Interface substitutions in a minibinder against a bacterial nucleotidyltransferase family protein

The target is a bacterial nucleotidyltransferase family protein: MLIALLDAKAEFVLVGGWAVVLYGHVRSTDDMDIFVRASPENSERVYAALEAFGAPLRTHGVHARHFANEGDAYRFGVAPLKVEILTKISGVSFVEALQGSRTFELDGYQVPYIGKAALIANKKSAARYKDLADVEELERLPGD

The starting design is a 63-residue minibinder: SMEENQKFIQKQLSDYAKEARAAKTPEEKKAVFEKYKKMLEKSGPLGKTVLKMVEHLYFILLN

Computed backbone of the complex, before any changes:
């Protein structure tokens, strides 16, 4: 699925618990959260990637423009392993999420994840117990 | 350190993805997954964290 998104030229970044762990904070991860740019063009690319992957789009009522507007989402997977496609996250725009973004390699592909400052801002804006714990760890300086 | 953890995590994910995609049959892909599961289970809390990510890749994202 991640490779299908890259092959389709979809604009996305990993956020949430996966991003926290990719920065090196050892913790339990829950769902994989994928933040996509909300536009008609990008929605078609995301849809094409999900279709190529074989997601049950028609059964779930997902159509080519499902991700065109902020606020729509799609969650799928096999419990407890869930993937969520998000068009909006708390306190951070997609452009802001790309600022300082990094990549990690999967089989020659560069998979993007949210910039560290944007991740902290997102967690502070959400302000749930687990989010504030993540902020504390992300702001800790190495080697002290 | 978090930097050392970050390097380990990203290396394990990259290495797993490379081997898993090179495997041609479902049986070979499963063998690659089981190899990484066995190794990561022995690598303490960091290994268990990475194993959860590898499980997502195996069950949902690469297969």
């Amino acid at each position: 699925m991640l490779i299908a998104l890259l092959d389709a030229k979809a604009e996305f970044v990993l956020v949430g618990g996966w991003a926290v762990v990719l920065y090196g904070h050892v913790r339990s991860t829950d769902d994989m959260d994928i933040f996509v740019r909300a536009s008609p063009e990008n929605s078609e690319r995301v849809y094409a990637a999900l279709e190529a992957f074989g997601a049950p789009l028609r059964t779930h009522g997902v159509h080519a423009r499902h991700f065109a507007n902020e606020g729509d989402a799609y969650r799928f997977g096999v419990a407890p392993l869930k993937v969520e496609i998000l068009t909006k996250i708390s306190g951070v725009s997609f452009v802001e999420a790309l600022q300082g973004s990094r990549t990690f390699e999967l089989d020659g592909y560069q998979v993007p994840y949210i910039g560290k400052a944007a991740l902290i801002a997102n967690k502070k804006s959400a302000a749930r117990y687990k989010d504030l714990a993540d902020v504390e760890e992300l702001e800790r300086l190495p080697g002290d | 350190s978090m930097e050392e953890n970050q390097k380990f995590i990203q290396k394990q994910l990259s290495d797993y993805a490379k081997e898993a995609r090179a495997a041609k049959t479902p049986e070979e892909k499963k063998a690659v997954f089981e190899k990484y599961k066995k190794m990561l289970e022995k690598s303490g809390p960091l290994g268990k964290t990475v194993l959860k990510m590898v499980e997502h890749l195996y069950f949902i994202l690469l297969n």

All structures and binding effects described here are computed predictions, not measurements.

Round 1 makes L57M and I60V in the binder's third helix, where L57 rests against target W18 and L106, and I60 against target V83. The variant is predicted to bind far worse than the starting design, which is kept. No reliable complex is modelled, so its contacts are unknown. The fit may depend on side-chain shape as well as hydrophobicity, but either substitution could be responsible.

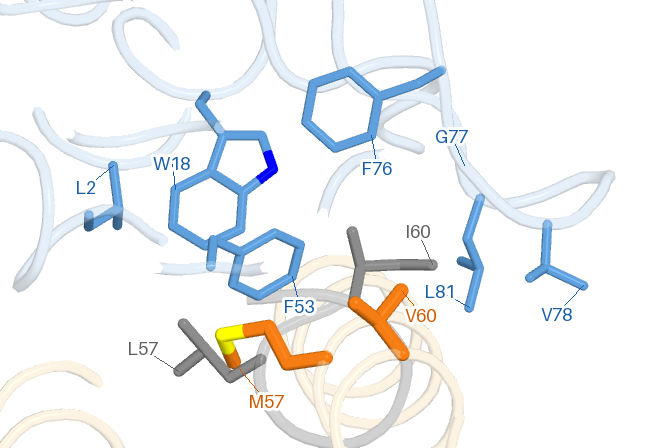
L57M and I60V overlaid on the earlier pose, with old side chains gray, new ones orange and target residues, including W18, F53 and L81, blue. Throughout, dashed lines are the polar contacts of just the one model drawn; some don't hold up in repeat predictions, and the text doesn't count them.

Round 2 makes M53L, at a third-helix methionine touching target W18, V21 and L22. Predicted affinity improves greatly over the starting design, and M53L is carried forward. The leucine keeps W18 and V21. Elsewhere, binder S14 gains a hydrogen bond to target E105, while target D30 gains a salt bridge with binder K52 and contact with binder H56. The shorter, branched side chain may let the binder settle more closely.

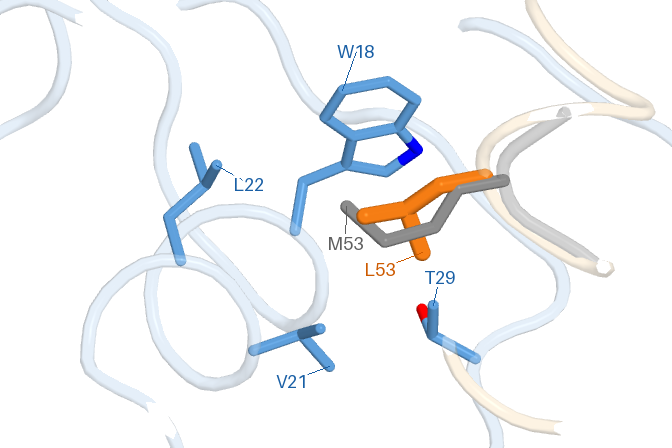
M53L with target W18, V21, L22 and T29.

Round 3 pairs I9L with L62I. Binder I9, in the first helix, touches target V21 and G24, and L62, in the terminal loop, touches target I3. The computed effect on binding is strongly detrimental. L9 trades G24 for target L22, I62 only grazes target M1, and binder Q6 and Q10 lose hydrogen bonds to target Y113 and the L22 backbone. Altered branching may shift the first helix, though neither substitution is tested alone.

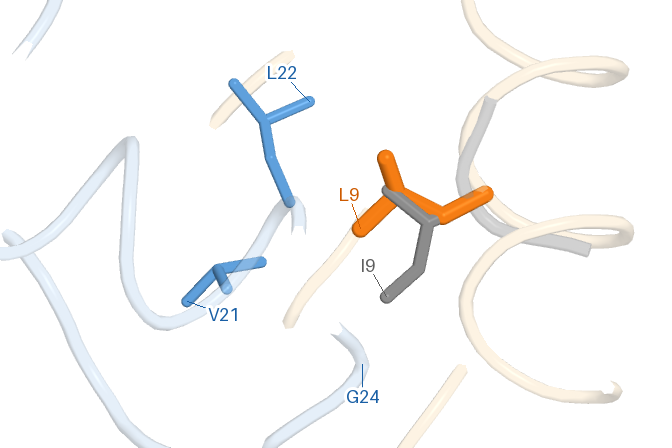
I9L with target V21, L22 and G24.

Round 4 makes Q6H and R21P in the first helix. Binder Q6 touches target Y23 and hydrogen-bonds to Y113 and the L22 backbone. Binder R21 lies against target I3 and forms a salt bridge with D107. The variant is expected to bind far worse than the best design so far. Its placement is uncertain, but proline removes the charge and tends to disrupt helices, and histidine may not reproduce glutamine's hydrogen bonds.

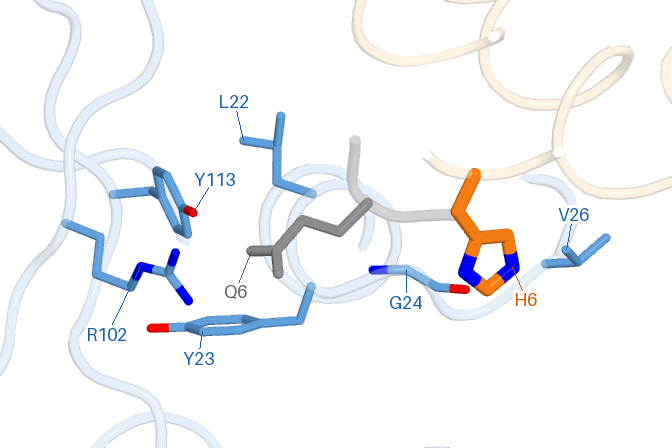
Q6H overlaid on the earlier pose, with target L22, Y23 and Y113.

Round 5 combines L57W and L61D in the third helix. Binder L57 contacts target W18 and L106, while L61 lies against target M1, L2, W18 and M32, with backbone hydrogen bonds to M1 and L2. Predicted affinity falls far below the best design so far. No dependable binding arrangement emerges. Tryptophan may crowd this hydrophobic patch, and aspartate would be costly to bury there.

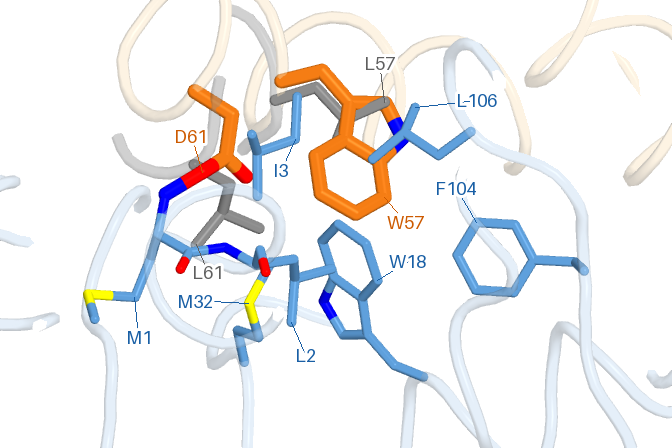
L57W and L61D with target M1, L2, W18, M32 and L106.

Round 6 makes R21D alone, replacing the arginine that meets target I3 and D107. The modelled effect on binding is severely unfavorable. The binder cannot be placed with confidence. A likely reason is that aspartate gives up the salt bridge and would face D107 with a like charge.

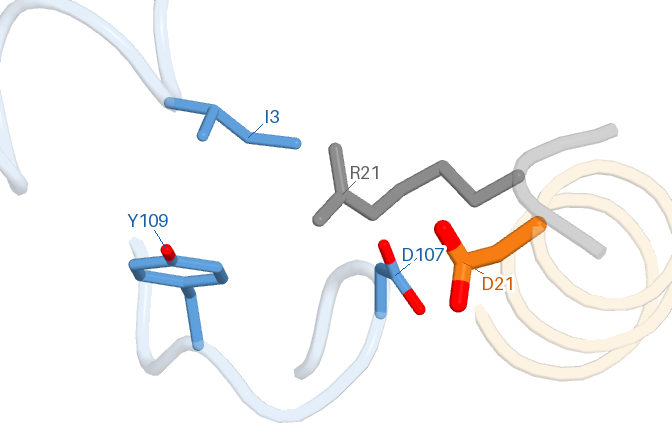
R21D with target I3, D107 and Y109.

Round 7 makes E55P, at a third-helix glutamate resting on target L81. The variant is predicted to bind far worse than the best design so far. Proline still touches L81, and binder Q10, S14 and K52 find new contacts, but binder L46 leaves target V26, T49 loses its bond to the target R27 backbone, and K52 loses its salt bridge. Proline probably distorts the helix that carries those last residues.

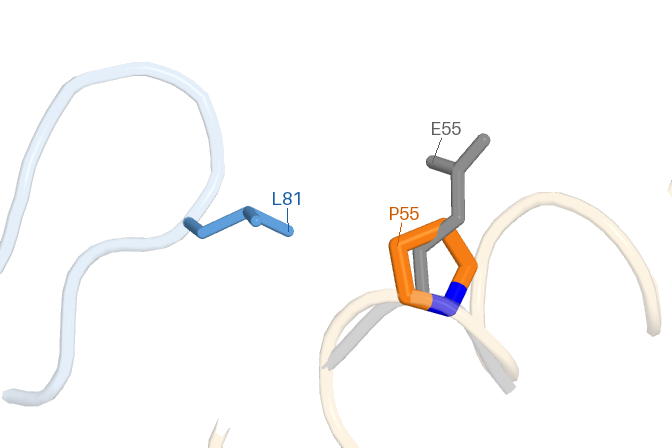
E55P with target L81.

Round 8 pairs R21F with H56N. Binder R21 meets target I3 and D107, while H56, in the third helix, touches target W18, D30, D31 and L81 and hydrogen-bonds to the D30 backbone. Computed affinity is greatly diminished versus the best design so far. There is no trustworthy complex to inspect, but phenylalanine cannot form the salt bridge, and asparagine may fill the histidine's site poorly.

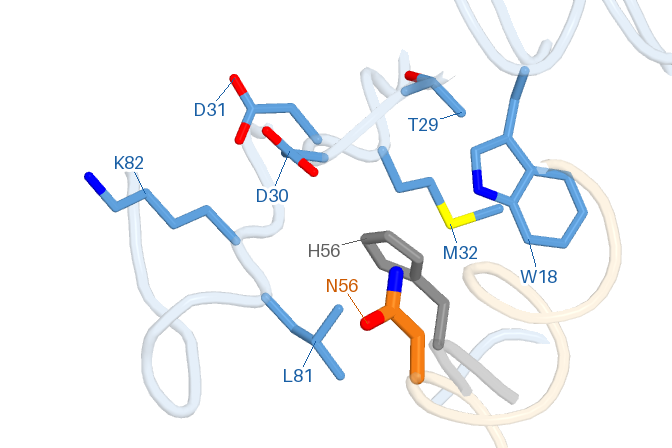
H56N overlaid on the earlier pose, with target W18, D30, D31 and L81.

Round 9 makes L13R, at a first-helix leucine lying against target F104. The predicted effect on binding is strongly detrimental. The variant's position on the target is unresolved. Arginine would bring a long, charged side chain into hydrophobic surroundings, which plausibly suit neither its size nor its charge.

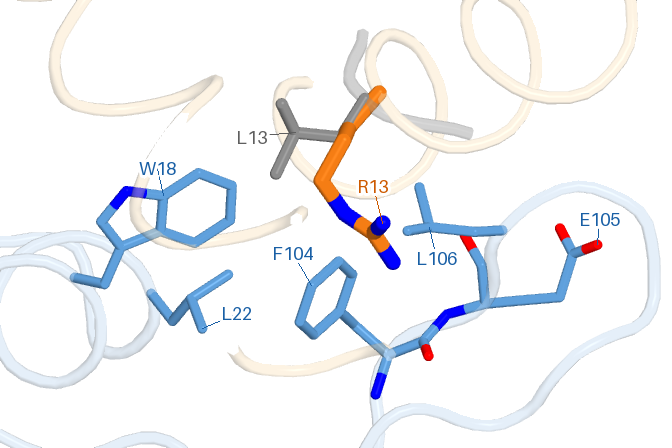
L13R overlaid on the earlier pose, with target W18, L22, F104 and L106.

Round 10 combines Q10H and K52N. Binder Q10, in the first helix, touches target F104 and hydrogen-bonds to Y113 and the L22 backbone. Binder K52, in the third, forms the salt bridge with target D30. The variant is predicted to bind better than the best design so far, and both substitutions are carried forward. H10 keeps the backbone bond and lies against F104 and Y113, aromatic neighbors that may suit its ring. N52 bonds to the target T29 backbone, and binder H56 gains a bond to that of target P80. These gains appear to outweigh the lost salt bridge, though credit cannot be divided between the substitutions.

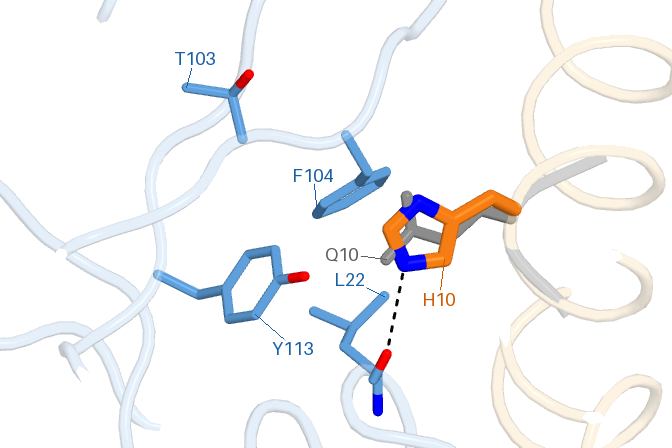
Q10H with target L22, F104 and Y113.

Round 11 makes T49N. This third-helix threonine touches target V21, V26 and R27 and hydrogen-bonds to the R27 backbone. Predicted affinity is diminished versus the best design so far. Asparagine keeps the bond but loses V21, while binder I9 leaves target G24 and H56 loses its bond to target P80. Threonine's methyl group probably supplies nonpolar contact that an amide cannot.

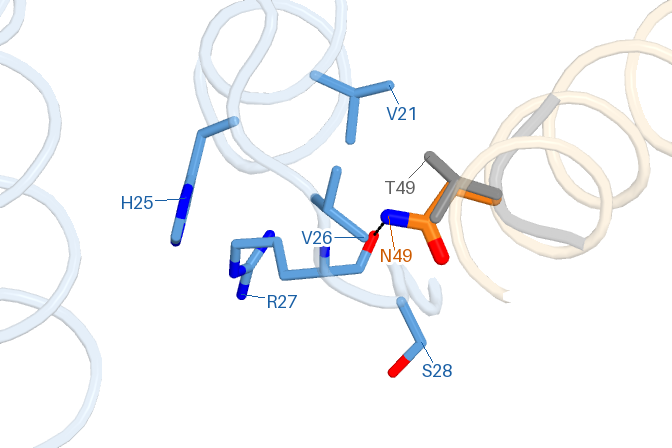
T49N with target V21, V26 and R27.

Round 12 makes H10W and L53F. Binder H10 meets target F104, Y113 and the L22 backbone, and L53 sits against target W18 and V21. The computed effect on binding is very unfavorable. W10 keeps the histidine's partners and adds target R102, while binder F53 exchanges V21 for target L22 and M32. However, binder L13, S14 and L57 lose interactions with target F104, E105 and W18, respectively. One or both larger rings may prop the interface apart.

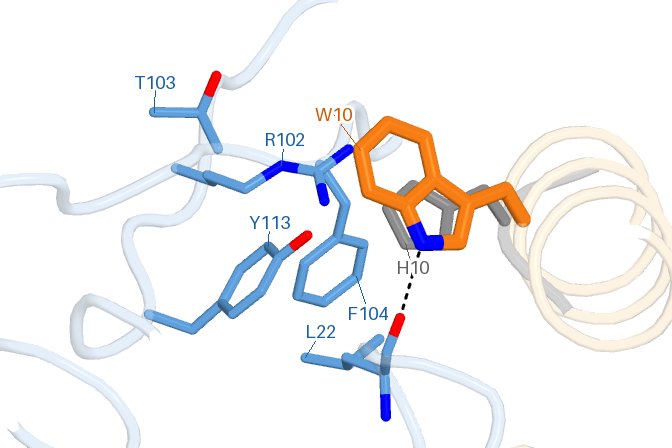
H10W with target L22, R102, F104 and Y113.

Round 13 pairs N52R with H56W. Binder N52 bonds to the target T29 backbone. Binder H56 touches target W18, D31 and L81 and hydrogen-bonds to W18 and the D30 and P80 backbones. The variant is expected to bind worse than the best design so far. R52 bonds to the T29 and P80 backbones and forms a salt bridge with D30. W56 reaches target M32, K82 and V83 but makes none of histidine's hydrogen bonds, a loss that may outweigh the added contact.

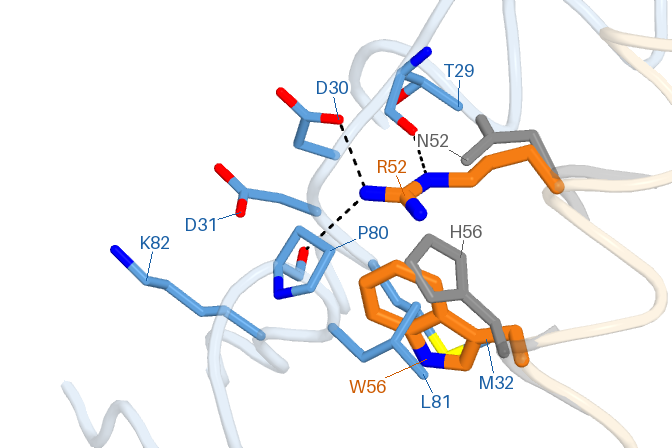
N52R and H56W with target T29, D30, M32, P80 and L81.

Round 14 makes H10N and L57V. Binder H10 meets target L22, F104 and Y113, and L57 touches target W18 and L106. Modelled affinity drops far below the best design so far. The complex is too uncertain to assign contacts. Both replacements are smaller, so either could leave a gap against the target's aromatic side chains.

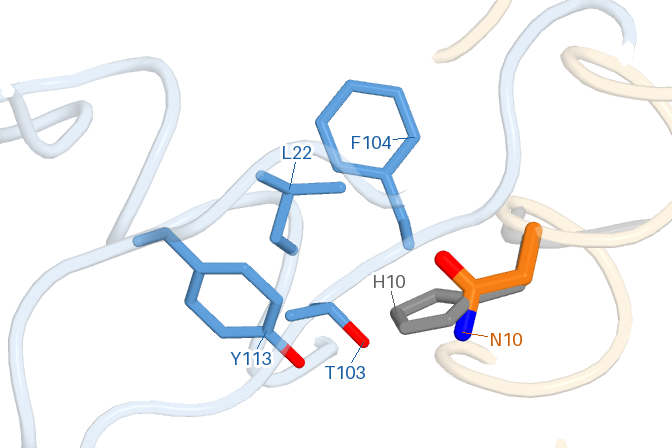
H10N with target L22, F104 and Y113.

Round 15 combines L13M and R21E, replacing the leucine on target F104 and the arginine on target I3 and D107. The predicted effect on binding is strongly detrimental. M13 touches target W18 instead of F104, E21 puts its negative charge close to D107, and binder S14 loses its bond to target E105. Charge repulsion would agree with the R21D result, although the methionine may also contribute.

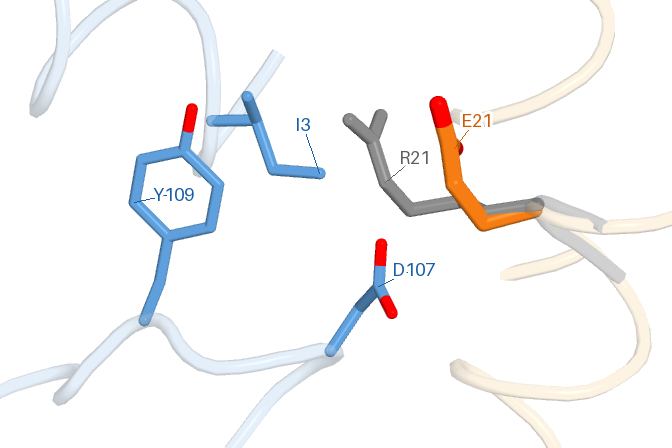
R21E with target I3, D107 and Y109.

Round 16 makes L13Y alone, again at the leucine touching target F104. The variant is predicted to bind far worse than the best design so far. Modelling gives no reliable placement. Tyrosine may be too bulky for this space, and its hydroxyl may lack a partner there.

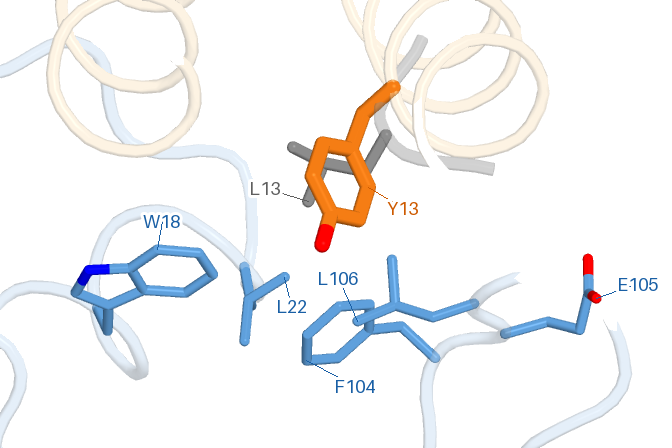
L13Y overlaid on the earlier pose, with target W18, L22 and F104.

Round 17 pairs S1H with H56N. Binder S1 has no steady contact with the target, whereas H56 engages target W18, D30, D31, P80 and L81. Computed affinity is lower than for the best design so far. H1 likewise finds no steady partner, and N56 retains only contact with W18, without hydrogen bonds. The contacts point to position 56 as the likelier cause, with asparagine perhaps too small to span the site.

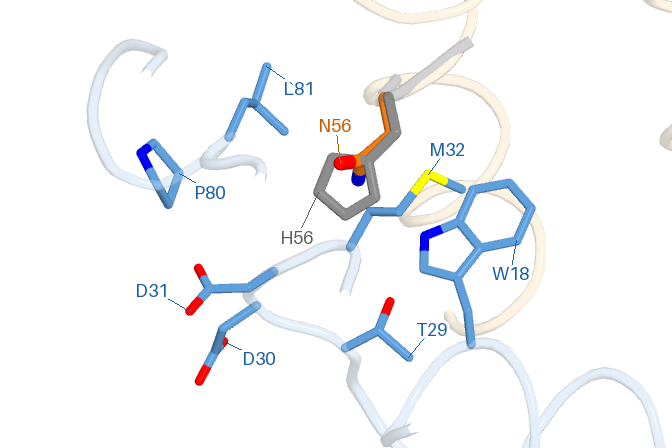
H56N with target W18, D30, D31, P80 and L81.

Round 18 makes L13Y and L46Y. Binder L13 touches target F104, and L46, in the third helix, touches target V26. The expected effect on binding is severely unfavorable. No credible bound structure results. Since L13Y alone does similar damage, this says little about L46Y.

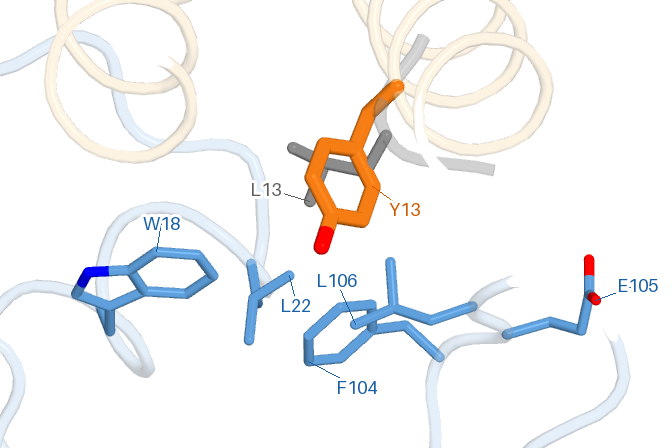
L13Y overlaid on the earlier pose, with target W18, F104 and L106.

Round 19 combines D15L and F59W. Binder D15, in the first helix, has no steady target contact, and F59, in the third, rests on target L81. The variant is predicted to bind better than the best design so far, and both substitutions are kept. W59 lies against target A79 and P80, while binder H56 gains a backbone bond to target T29 and loses the one to P80. The broader ring may cover this loop better. L15 makes no steady contact but could stabilize its helix, so neither substitution can take sole credit.

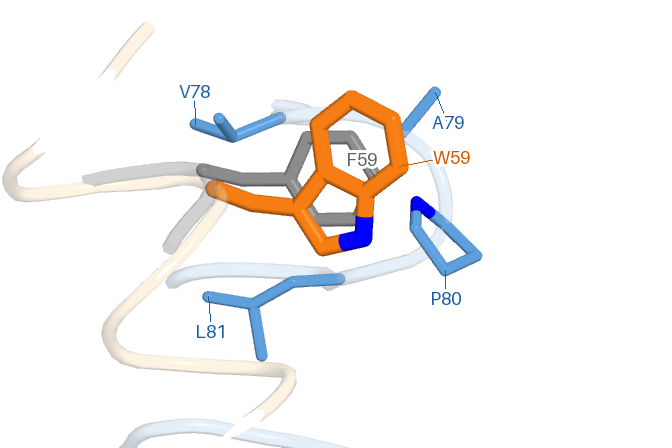
F59W with target V78, A79, P80 and L81.

The best design overall carries Q10H, D15L, K52N, M53L and F59W. It has a confidently modelled interface and is predicted to bind far better than the starting design.

Its sequence is: SMEENQKFIHKQLSLYAKEARAAKTPEEKKAVFEKYKKMLEKSGPLGKTVLNLVEHLYWILLN

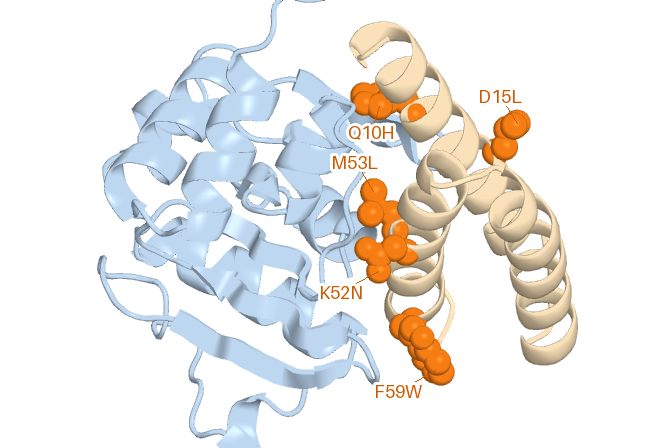
The whole final complex, with the target pale blue, the binder pale orange and side chains that differ from the start as orange spheres.

The predictions favor a binder whose first and third helices lay moderately sized hydrophobic side chains against target W18, V21, F104 and L106. The clearest preferences are leucine over methionine at binder position 53, and leucine over arginine or tyrosine at 13. Binder I9, L57, I60 and L61 are also worth keeping, though their replacements are tested only in pairs. Position 21 favors arginine, with its positive charge facing target D107.

Around this core, the predictions favor side chains that combine close fit with hydrogen bonds to the target's backbone: binder H10 at target L22, T49 at target R27, and N52 and H56 at target T29. Tryptophan at binder position 59 appears to suit the target's A79 and P80 loop. Among these, only the preference for T49 rests on a lone substitution.

The predictions argue against an acidic residue at binder position 21, proline within the contacting helices, charge or large rings in place of the core leucines, and replacements for H56 that give up its hydrogen bonds. A larger side chain is a poor trade when its added contacts come at the cost of those its neighbors already make.